The target was the hydrogenase assembly protein HypC from Candidatus Komeilibacteria.

Target sequence: MCFTIPRKIVSVHGTVAVLEDGTEADIEGIPGCRPDDYLFVTSGIAIERIDKDDGDASRRLIKKTYVEISNRN

Starting antibody Fv, numbered sequentially along each chain: VH: EVQLVESGGGLVQPGGSLRLSCAASGFDLLEYAMHWVRQAPGKGLEWVASIVAVLGKTSYADSVKGRFTISADTSKNTAYLQMNSLRAEDTAVYYCARALETDDDPFGLYSGLDYWGQGTLVTVSS VL: DIQMTQSPSSLSASVGDRVTITCRASQSVYDYLAWYQQKPGKAPKLLIYSADTLQSGVPSRFSGSRSGTDFTLTISSLQPEDFATYYCQQSFGGPLTFGQGTKVEIK

A model of the two together, with the target as the first chain:
């Protein structure tokens, strides 16, 4: 099973964000994207922006949750 | 103490198969990204495959796609590399390695490989 | 794939010398670069991650820096135990890739 995580922006070029894993996201519908912010991306399109601090915390919580779910099985 | 122990290497003919094991102790393999990295005799390091067990994500070098499969059995705290259709150029010492995790990189996606096993030799020769 | 080109391929230096090894990426890898030390017959050991962050337990004579796509590992005062081969490795995109290595020999 593959889980989705928010991914960090490393650079922004017009309507495109480059992410930490080398992939790109279309950010045309998402204002205010900056390096170190995080994005939820579906099919190459950014659907939500999270600032750095909230994104860092969210990634840690998501990991804790996924580990807990996996251990219950 | 964190320890990784590879096993399963040996001599195999071209077209043959081997399964390598990486037994982990001192940490939960579910929580860390794991990698296989190989080194041909007298040569440099080459990344082979990765698994992030908690995300169910695997990745492969182009040179091994379709032939090698990385997997993990979290109940045994062991990662595996199934190697099929082996070629002479697959001859190498195979290391398993654990990705470093930090507060900023809890999935170990880009922080380097902080623990390595001793390696297991795979020789593909007629 | 992102190519990592190390230079020099080998060098000889005396104990106490300042040693500099460089690694050039074929495209931006941002700060997603690590440095490893490998001694003969042993597994690599992580020295530096995130371009300039010293791994726990690594002596402070080791440091890393970045200028664009050029990365540098510096050993400020070479010690006898630093005789080894050094590798850079990027983890930004696609397949992880290593430089070809730099062998450091002590005169």
């Amino acid at each position: 099973m593959c889980f989705t995580i928010p991914r960090k922006i490393v650079s922004v070029h017009g309507t495109v964000a480059v992410l930490e894993d080398g992939t790109e996201a279309d950010i045309e519908g998402i204002p205010g994207c900056r390096p170190d912010d995080y994005l939820f991306v579906t099919s190459g399109i950014a659907i939500e922006r999270i600032d750095k601090d909230d994104g860092d915390a969210s990634r840690r919580l998501i990991k804790k949750t996924y580990v807990e779910i996996s251990n219950r099985n | 103490e964190v320890q990784l122990v590879e096993s399963g290497g040996g001599l195999v003919q071209p077209g043959g198969s081997l399964r390598l094991s990486c037994a982990a102790s001192g940490f939960d393999l579910l929580e860390y990204a794991m990698h296989w990295v190989r080194q041909a005799p007298g040569k440099g390091l080459e990344w082979v495959a990765s698994i992030v067990a908690v995300l169910g994500k695997t990745s492969y070098a182009d040179s091994v796609k379709g032939r090698f499969t990385i997997s993990a059995d979290t109940s045994k705290n062991t990662a595996y590399l199934q190697m099929n259709s082996l070629r002479a150029e697959d001859t190498a010492v195979y290391y398993c390695a654990r990705a470093l995790e930090t507060d900023d990189d809890p999935f170990g996606l880009y922080s380097g490989l902080d623990y390595w096993g001793q390696g297991t030799l795979v020789t593909v020769s007629s | 794939d992102i190519q990592m080109t190390q230079s020099p391929s080998s060098l000889s230096a005396s104990v106490g010398d300042r040693v500099t090894i460089t690694c050039r990426a074929s495209q931006s890898v941002y700060d997603y670069l690590a440095w490893y030390q490998q001694k003969p017959g042993k597994a690599p050991k992580l020295l530096i991650y995130s371009a300039d962050t010293l791994q726990s337990g690594v002596p402070s004579r080791f440091s890393g820096s970045r200028s664009g796509t050029d990365f540098t590992l510096t050993i400020s005062s070479l010690q006898p135990e630093d005789f080894a081969t050094y590798y850079c490795q990027q983890s930004f995109g696609g397949p992880l890739t290593f430089g070809q290595g730099t062998k450091v020999e002590i005169k």

All structures and binding effects described here came from model predictions, and experiments might show something different.

Round 1 introduced heavy P106K, and predicted binding was much weaker. In the parent, this CDR-H3 proline lay against the target's R59 and R60 and formed a backbone hydrogen bond with K63. With lysine, the complex could not be modelled with confidence, so no new contacts could be assigned. The loss of a rigid ring that shaped the loop may have been responsible, perhaps aggravated by a positive charge among basic neighbors. Proline was retained.

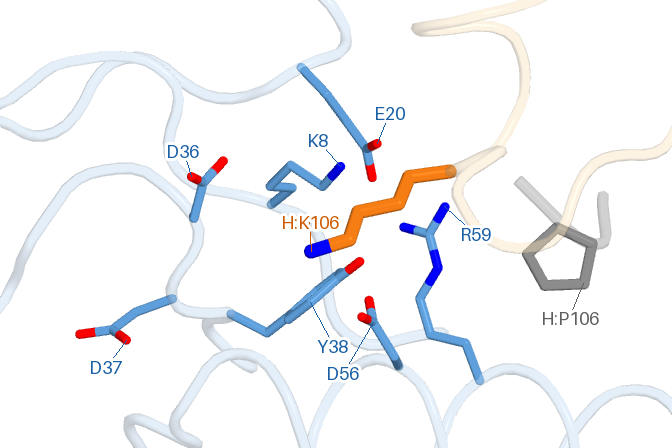
Heavy P106K laid onto the parent's pose near target K8, E20, Y38, D56 and R59, with the old side chain gray, the new one orange and target residues blue. Dashes in these pictures mark polar contacts in a single prediction; the text goes by what most predictions agree on, which may be fewer bonds.

In round 2, heavy L55P lowered predicted affinity. The CDR-H2 leucine had packed against target I5 and Y66, whereas proline only grazed C2, F3 and I5. Nearby, heavy L30 and the backbone of heavy A53 picked up contacts with Y66, while heavy V54 lost V67. These shifts apparently did not replace the leucine's reach into a hydrophobic patch, and the parent was kept.

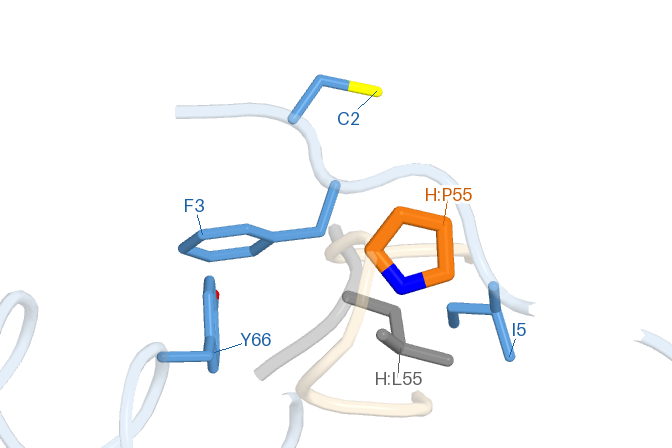
Heavy L55P with target C2, F3, I5 and Y66.

Heavy L55G, in round 3, was computed to be unfavorable. Glycine made no persistent contact with the target, leaving I5 and Y66 without this packing partner. Since both a rigid and a flexible replacement had fallen short, the likeliest common cause was the missing nonpolar side chain. Leucine stayed.

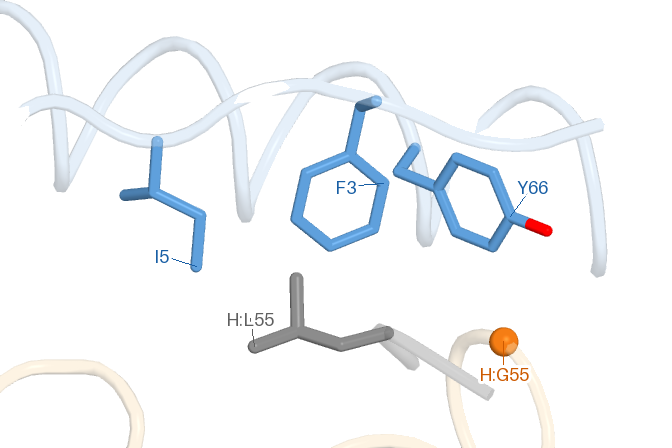
Heavy L55G with target F3, I5 and Y66.

Round 4 tested light G94F, which reduced predicted binding. The CDR-L3 glycine had just brushed target D21, and phenylalanine found no stable partner at all. The contacts offered little explanation, although the loop may have depended on glycine's backbone freedom. The mutation was dropped.

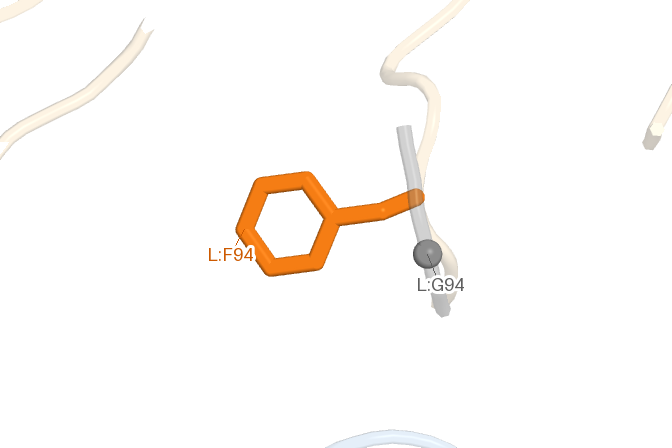
Light G94F, with no target residue close enough to be drawn.

With heavy E101D in round 5, predicted binding was stronger. Glutamate at this CDR-H3 position had formed a salt bridge with target K63, and aspartate bridged to both R60 and K63. The backbone hydrogen bond to R60 passed from heavy D103 to heavy T102, and heavy Y110 gained contact with target D21. Shortening the side chain by a methylene preserved its charge and seemed to place the carboxylate better between the basic residues of the helix. This variant became the parent.

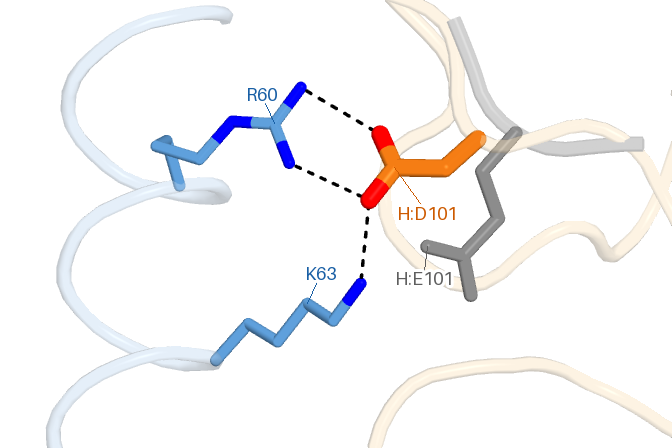
Heavy E101D with target R60 and K63.

Light Y32W followed in round 6, and predicted affinity was far lower. Tryptophan in CDR-L1 packed against target V10 and E20, just as tyrosine had. Elsewhere, heavy Y110 lost D21, while heavy D105 and F107 gained contacts with R59. These changes did not account for so large a penalty, though the bulkier indole may have fitted poorly in the available space. Tyrosine was kept.

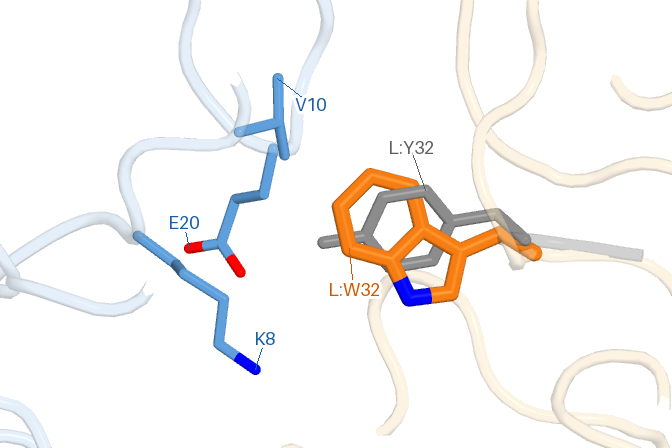
Light Y32W with target K8, V10 and E20.

In round 7, heavy L30N weakened predicted binding. The CDR-H1 leucine had rested on V67 and S70 in the target's C-terminal helix, and asparagine exchanged that packing for a hydrogen bond to S70. Heavy D103 also gained a salt bridge with R60, and heavy F107 reached I62, but the variant was still set aside. A hydrogen bond near the surface competes with water, and this one was probably worth less than covering the valine.

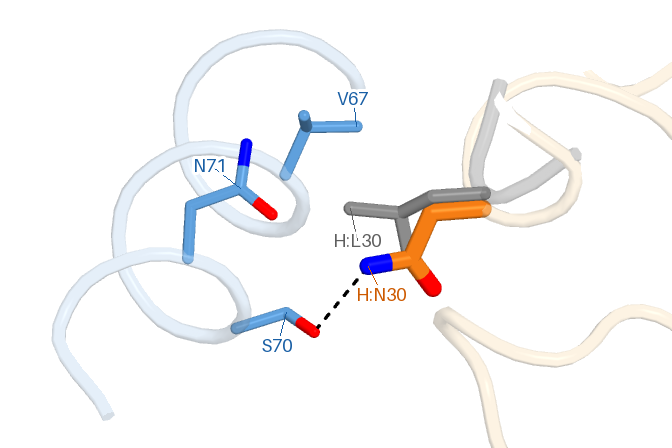
Heavy L30N with target V67, S70 and N71.

Round 8 brought heavy Y110K, with a reduction in predicted binding. The CDR-H3 tyrosine had lain across target E20 and D21. Lysine might seem a natural partner for these acids, yet it merely packed against D21 and formed no salt bridge. Gains by heavy D103 at R60 and heavy D105 at R59 did not compensate. The broad ring appeared to suit this surface better than a flexible cation, and the parent stood.

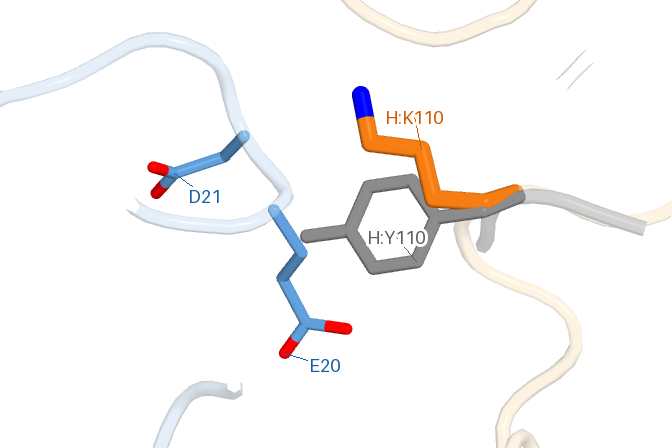
Heavy Y110K with target E20 and D21.

Heavy P106E, in round 9, was computed to be strongly unfavorable. Proline's packing on target R59 and R60 and its backbone hydrogen bond with K63 gave way to glancing contacts with I5 and R59. Heavy E31 and T102 lost their backbone hydrogen bonds to K63 and R60, respectively, although heavy D103 and D105 made new polar contacts with the arginines. Both charges had now carried a large cost here, which suggested that proline's shape and backbone constraint mattered more than electrostatics. It remained in place.

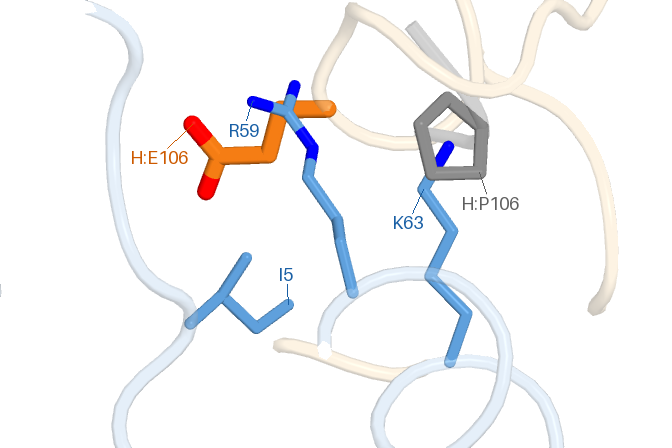
Heavy P106E with target I5, R59 and K63, the old binder laid onto the new pose.

Round 10 tried light F92L, and predicted binding was greatly reduced. The CDR-L3 phenylalanine had covered target V10, E20 and G22, whereas leucine scarcely reached E20. Light Y32 also lost its packing on V10, while heavy Y110 gained a hydrogen bond to the backbone of D21. Hydrophobicity alone seemed insufficient: a flat ring probably both spanned this surface and supported the neighboring tyrosine. The mutation was not kept.

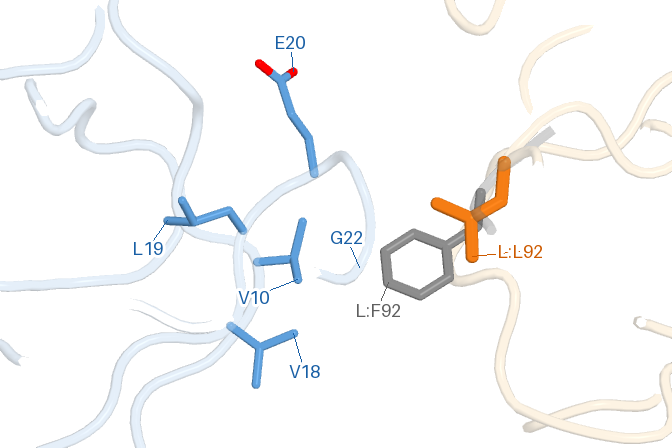
Light F92L with target V10, V18, L19, E20 and G22.

Light Y32F left predicted binding essentially unchanged in round 11. Phenylalanine preserved the packing on target V10 and E20, while heavy Y110 traded its contact with D21 for a hydrogen bond to K8. Taken with the tryptophan result, this suggested that ring size mattered and the hydroxyl contributed little in this parent. Tyrosine was carried on.

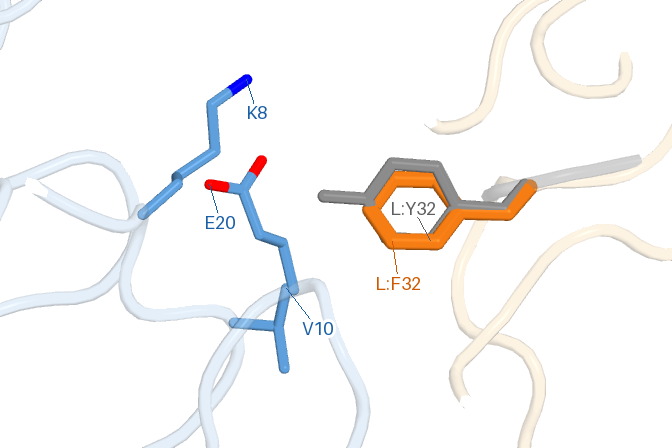
Light Y32F with target K8, V10 and E20.

In round 12, heavy L109E raised predicted affinity. The CDR-H3 leucine had made no lasting contact, but glutamate formed a salt bridge with target R7. Heavy D103 also bridged to R60, and light G93 formed a hydrogen bond with E20, backbone to backbone. Heavy K57 came close to the like-charged R7, a repulsion that the new carboxylate may have softened. Turning an idle hydrophobic residue into a charged partner plausibly contributed to the gain, and the variant became the parent.

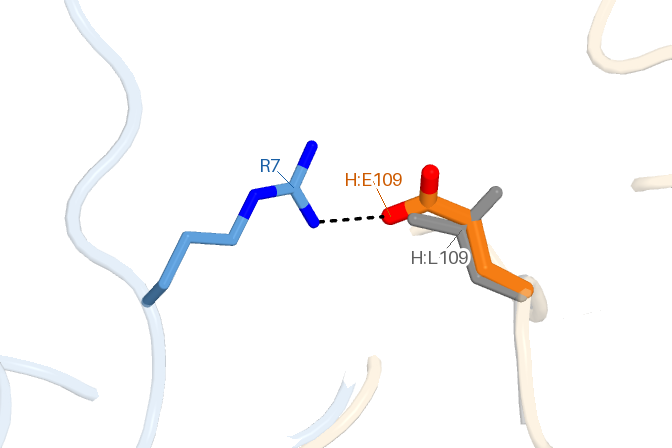
Heavy L109E with target R7.

Round 13 introduced light P95T, and predicted binding improved. Neither proline nor threonine at this CDR-L3 position touched the target consistently, so direct contacts did not explain the result. Releasing the backbone constraint may have let the loop settle differently. The mutation was carried forward.

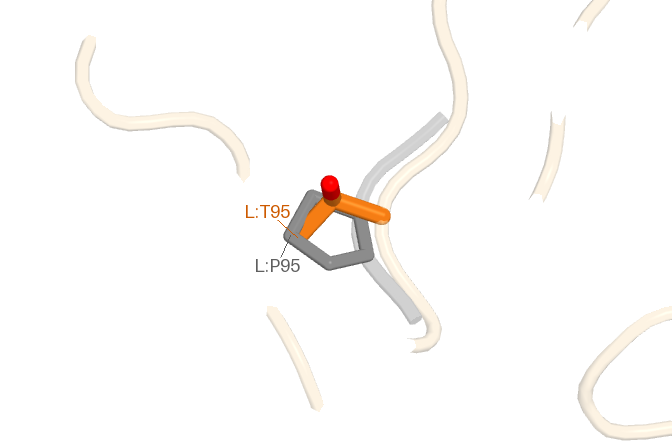
Light P95T, with no target residue close enough to be drawn.

After heavy D103N in round 14, predicted affinity was about the same. In this parent the CDR-H3 aspartate only skimmed target D56 and R60, and asparagine did likewise. Heavy D104 gained packing on K8 and a backbone hydrogen bond to Y38, without net benefit. The charge at position 103 appeared dispensable, in keeping with a salt bridge that had come and gone between variants. The parent was retained.

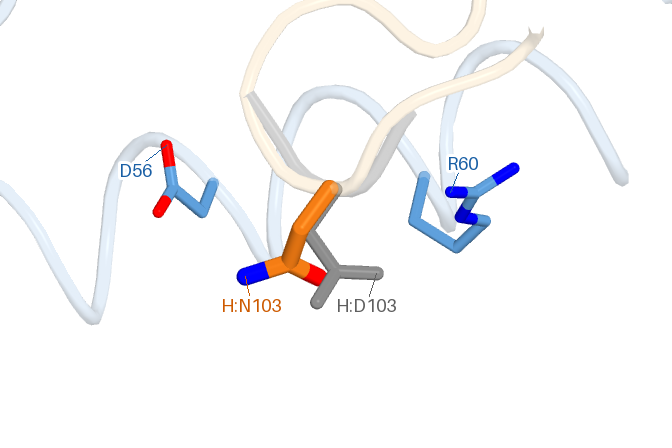
Heavy D103N with target D56 and R60.

Light F92Y, in round 15, was computed to be roughly neutral. Tyrosine maintained the packing on target V10, E20 and G22 and added a hydrogen bond to the backbone of L19, while heavy D105 lost its salt bridge with R59. Set beside leucine, this pointed to the aromatic ring as the important feature. Phenylalanine stayed.

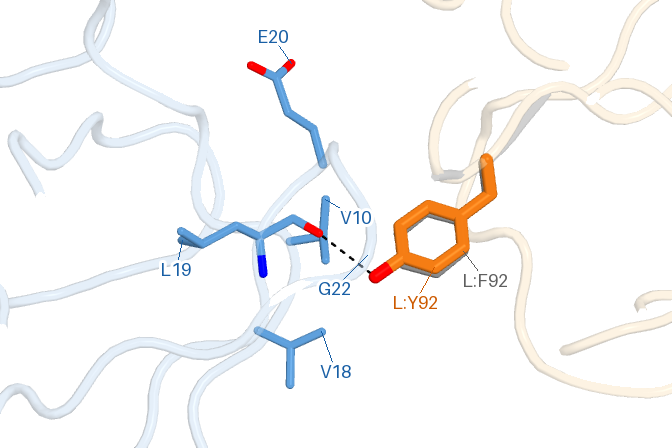
Light F92Y with target V10, V18, L19, E20 and G22.

The best design combined heavy E101D/L109E with light P95T. Its predicted binding was far stronger than that of the starting antibody, and its interface was modelled with confidence.

Final sequence: VH: EVQLVESGGGLVQPGGSLRLSCAASGFDLLEYAMHWVRQAPGKGLEWVASIVAVLGKTSYADSVKGRFTISADTSKNTAYLQMNSLRAEDTAVYYCARALDTDDDPFGEYSGLDYWGQGTLVTVSS VL: DIQMTQSPSSLSASVGDRVTITCRASQSVYDYLAWYQQKPGKAPKLLIYSADTLQSGVPSRFSGSRSGTDFTLTISSLQPEDFATYYCQQSFGGTLTFGQGTKVEIK

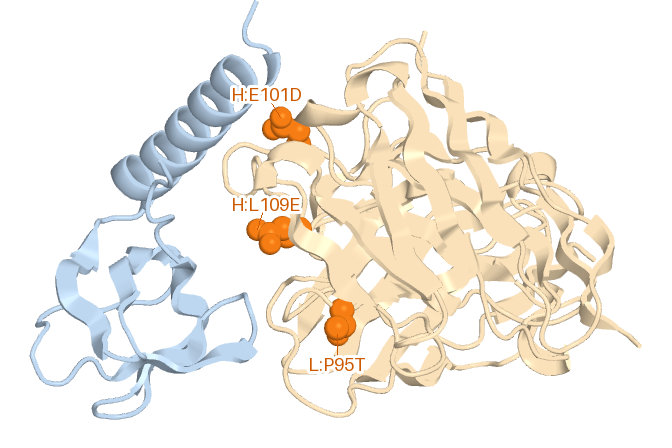
The final complex, with the target pale blue, the binder pale orange and the side chains that differ from the start shown as orange spheres.

Against HypC, the predictions favor acidic CDR-H3 residues facing the target's basic groups: heavy D101 at R60 and K63, accompanied in the final model by heavy D105 at R59 and heavy D104 at K8. They also favor glutamate at heavy 109, although its salt bridge with R7 did not persist in that model, and threonine at light 95, for reasons that remained unclear.

The preferred packing comes from proline at heavy 106 against R59 and R60, leucine at heavy 55 against I5 and Y66, and leucine at heavy 30 against V67 and S70. Around target V10 and E20 to G22, the predictions favor six-membered aromatic rings: phenylalanine or tyrosine at light 32 and 92, and tyrosine at heavy 110. The changes most to avoid are a charged replacement for heavy P106, tryptophan at light 32 and leucine at light 92. Smaller predicted costs came from shortening heavy L55, making heavy L30 polar, placing lysine at heavy 110 or putting a bulky ring at light 94.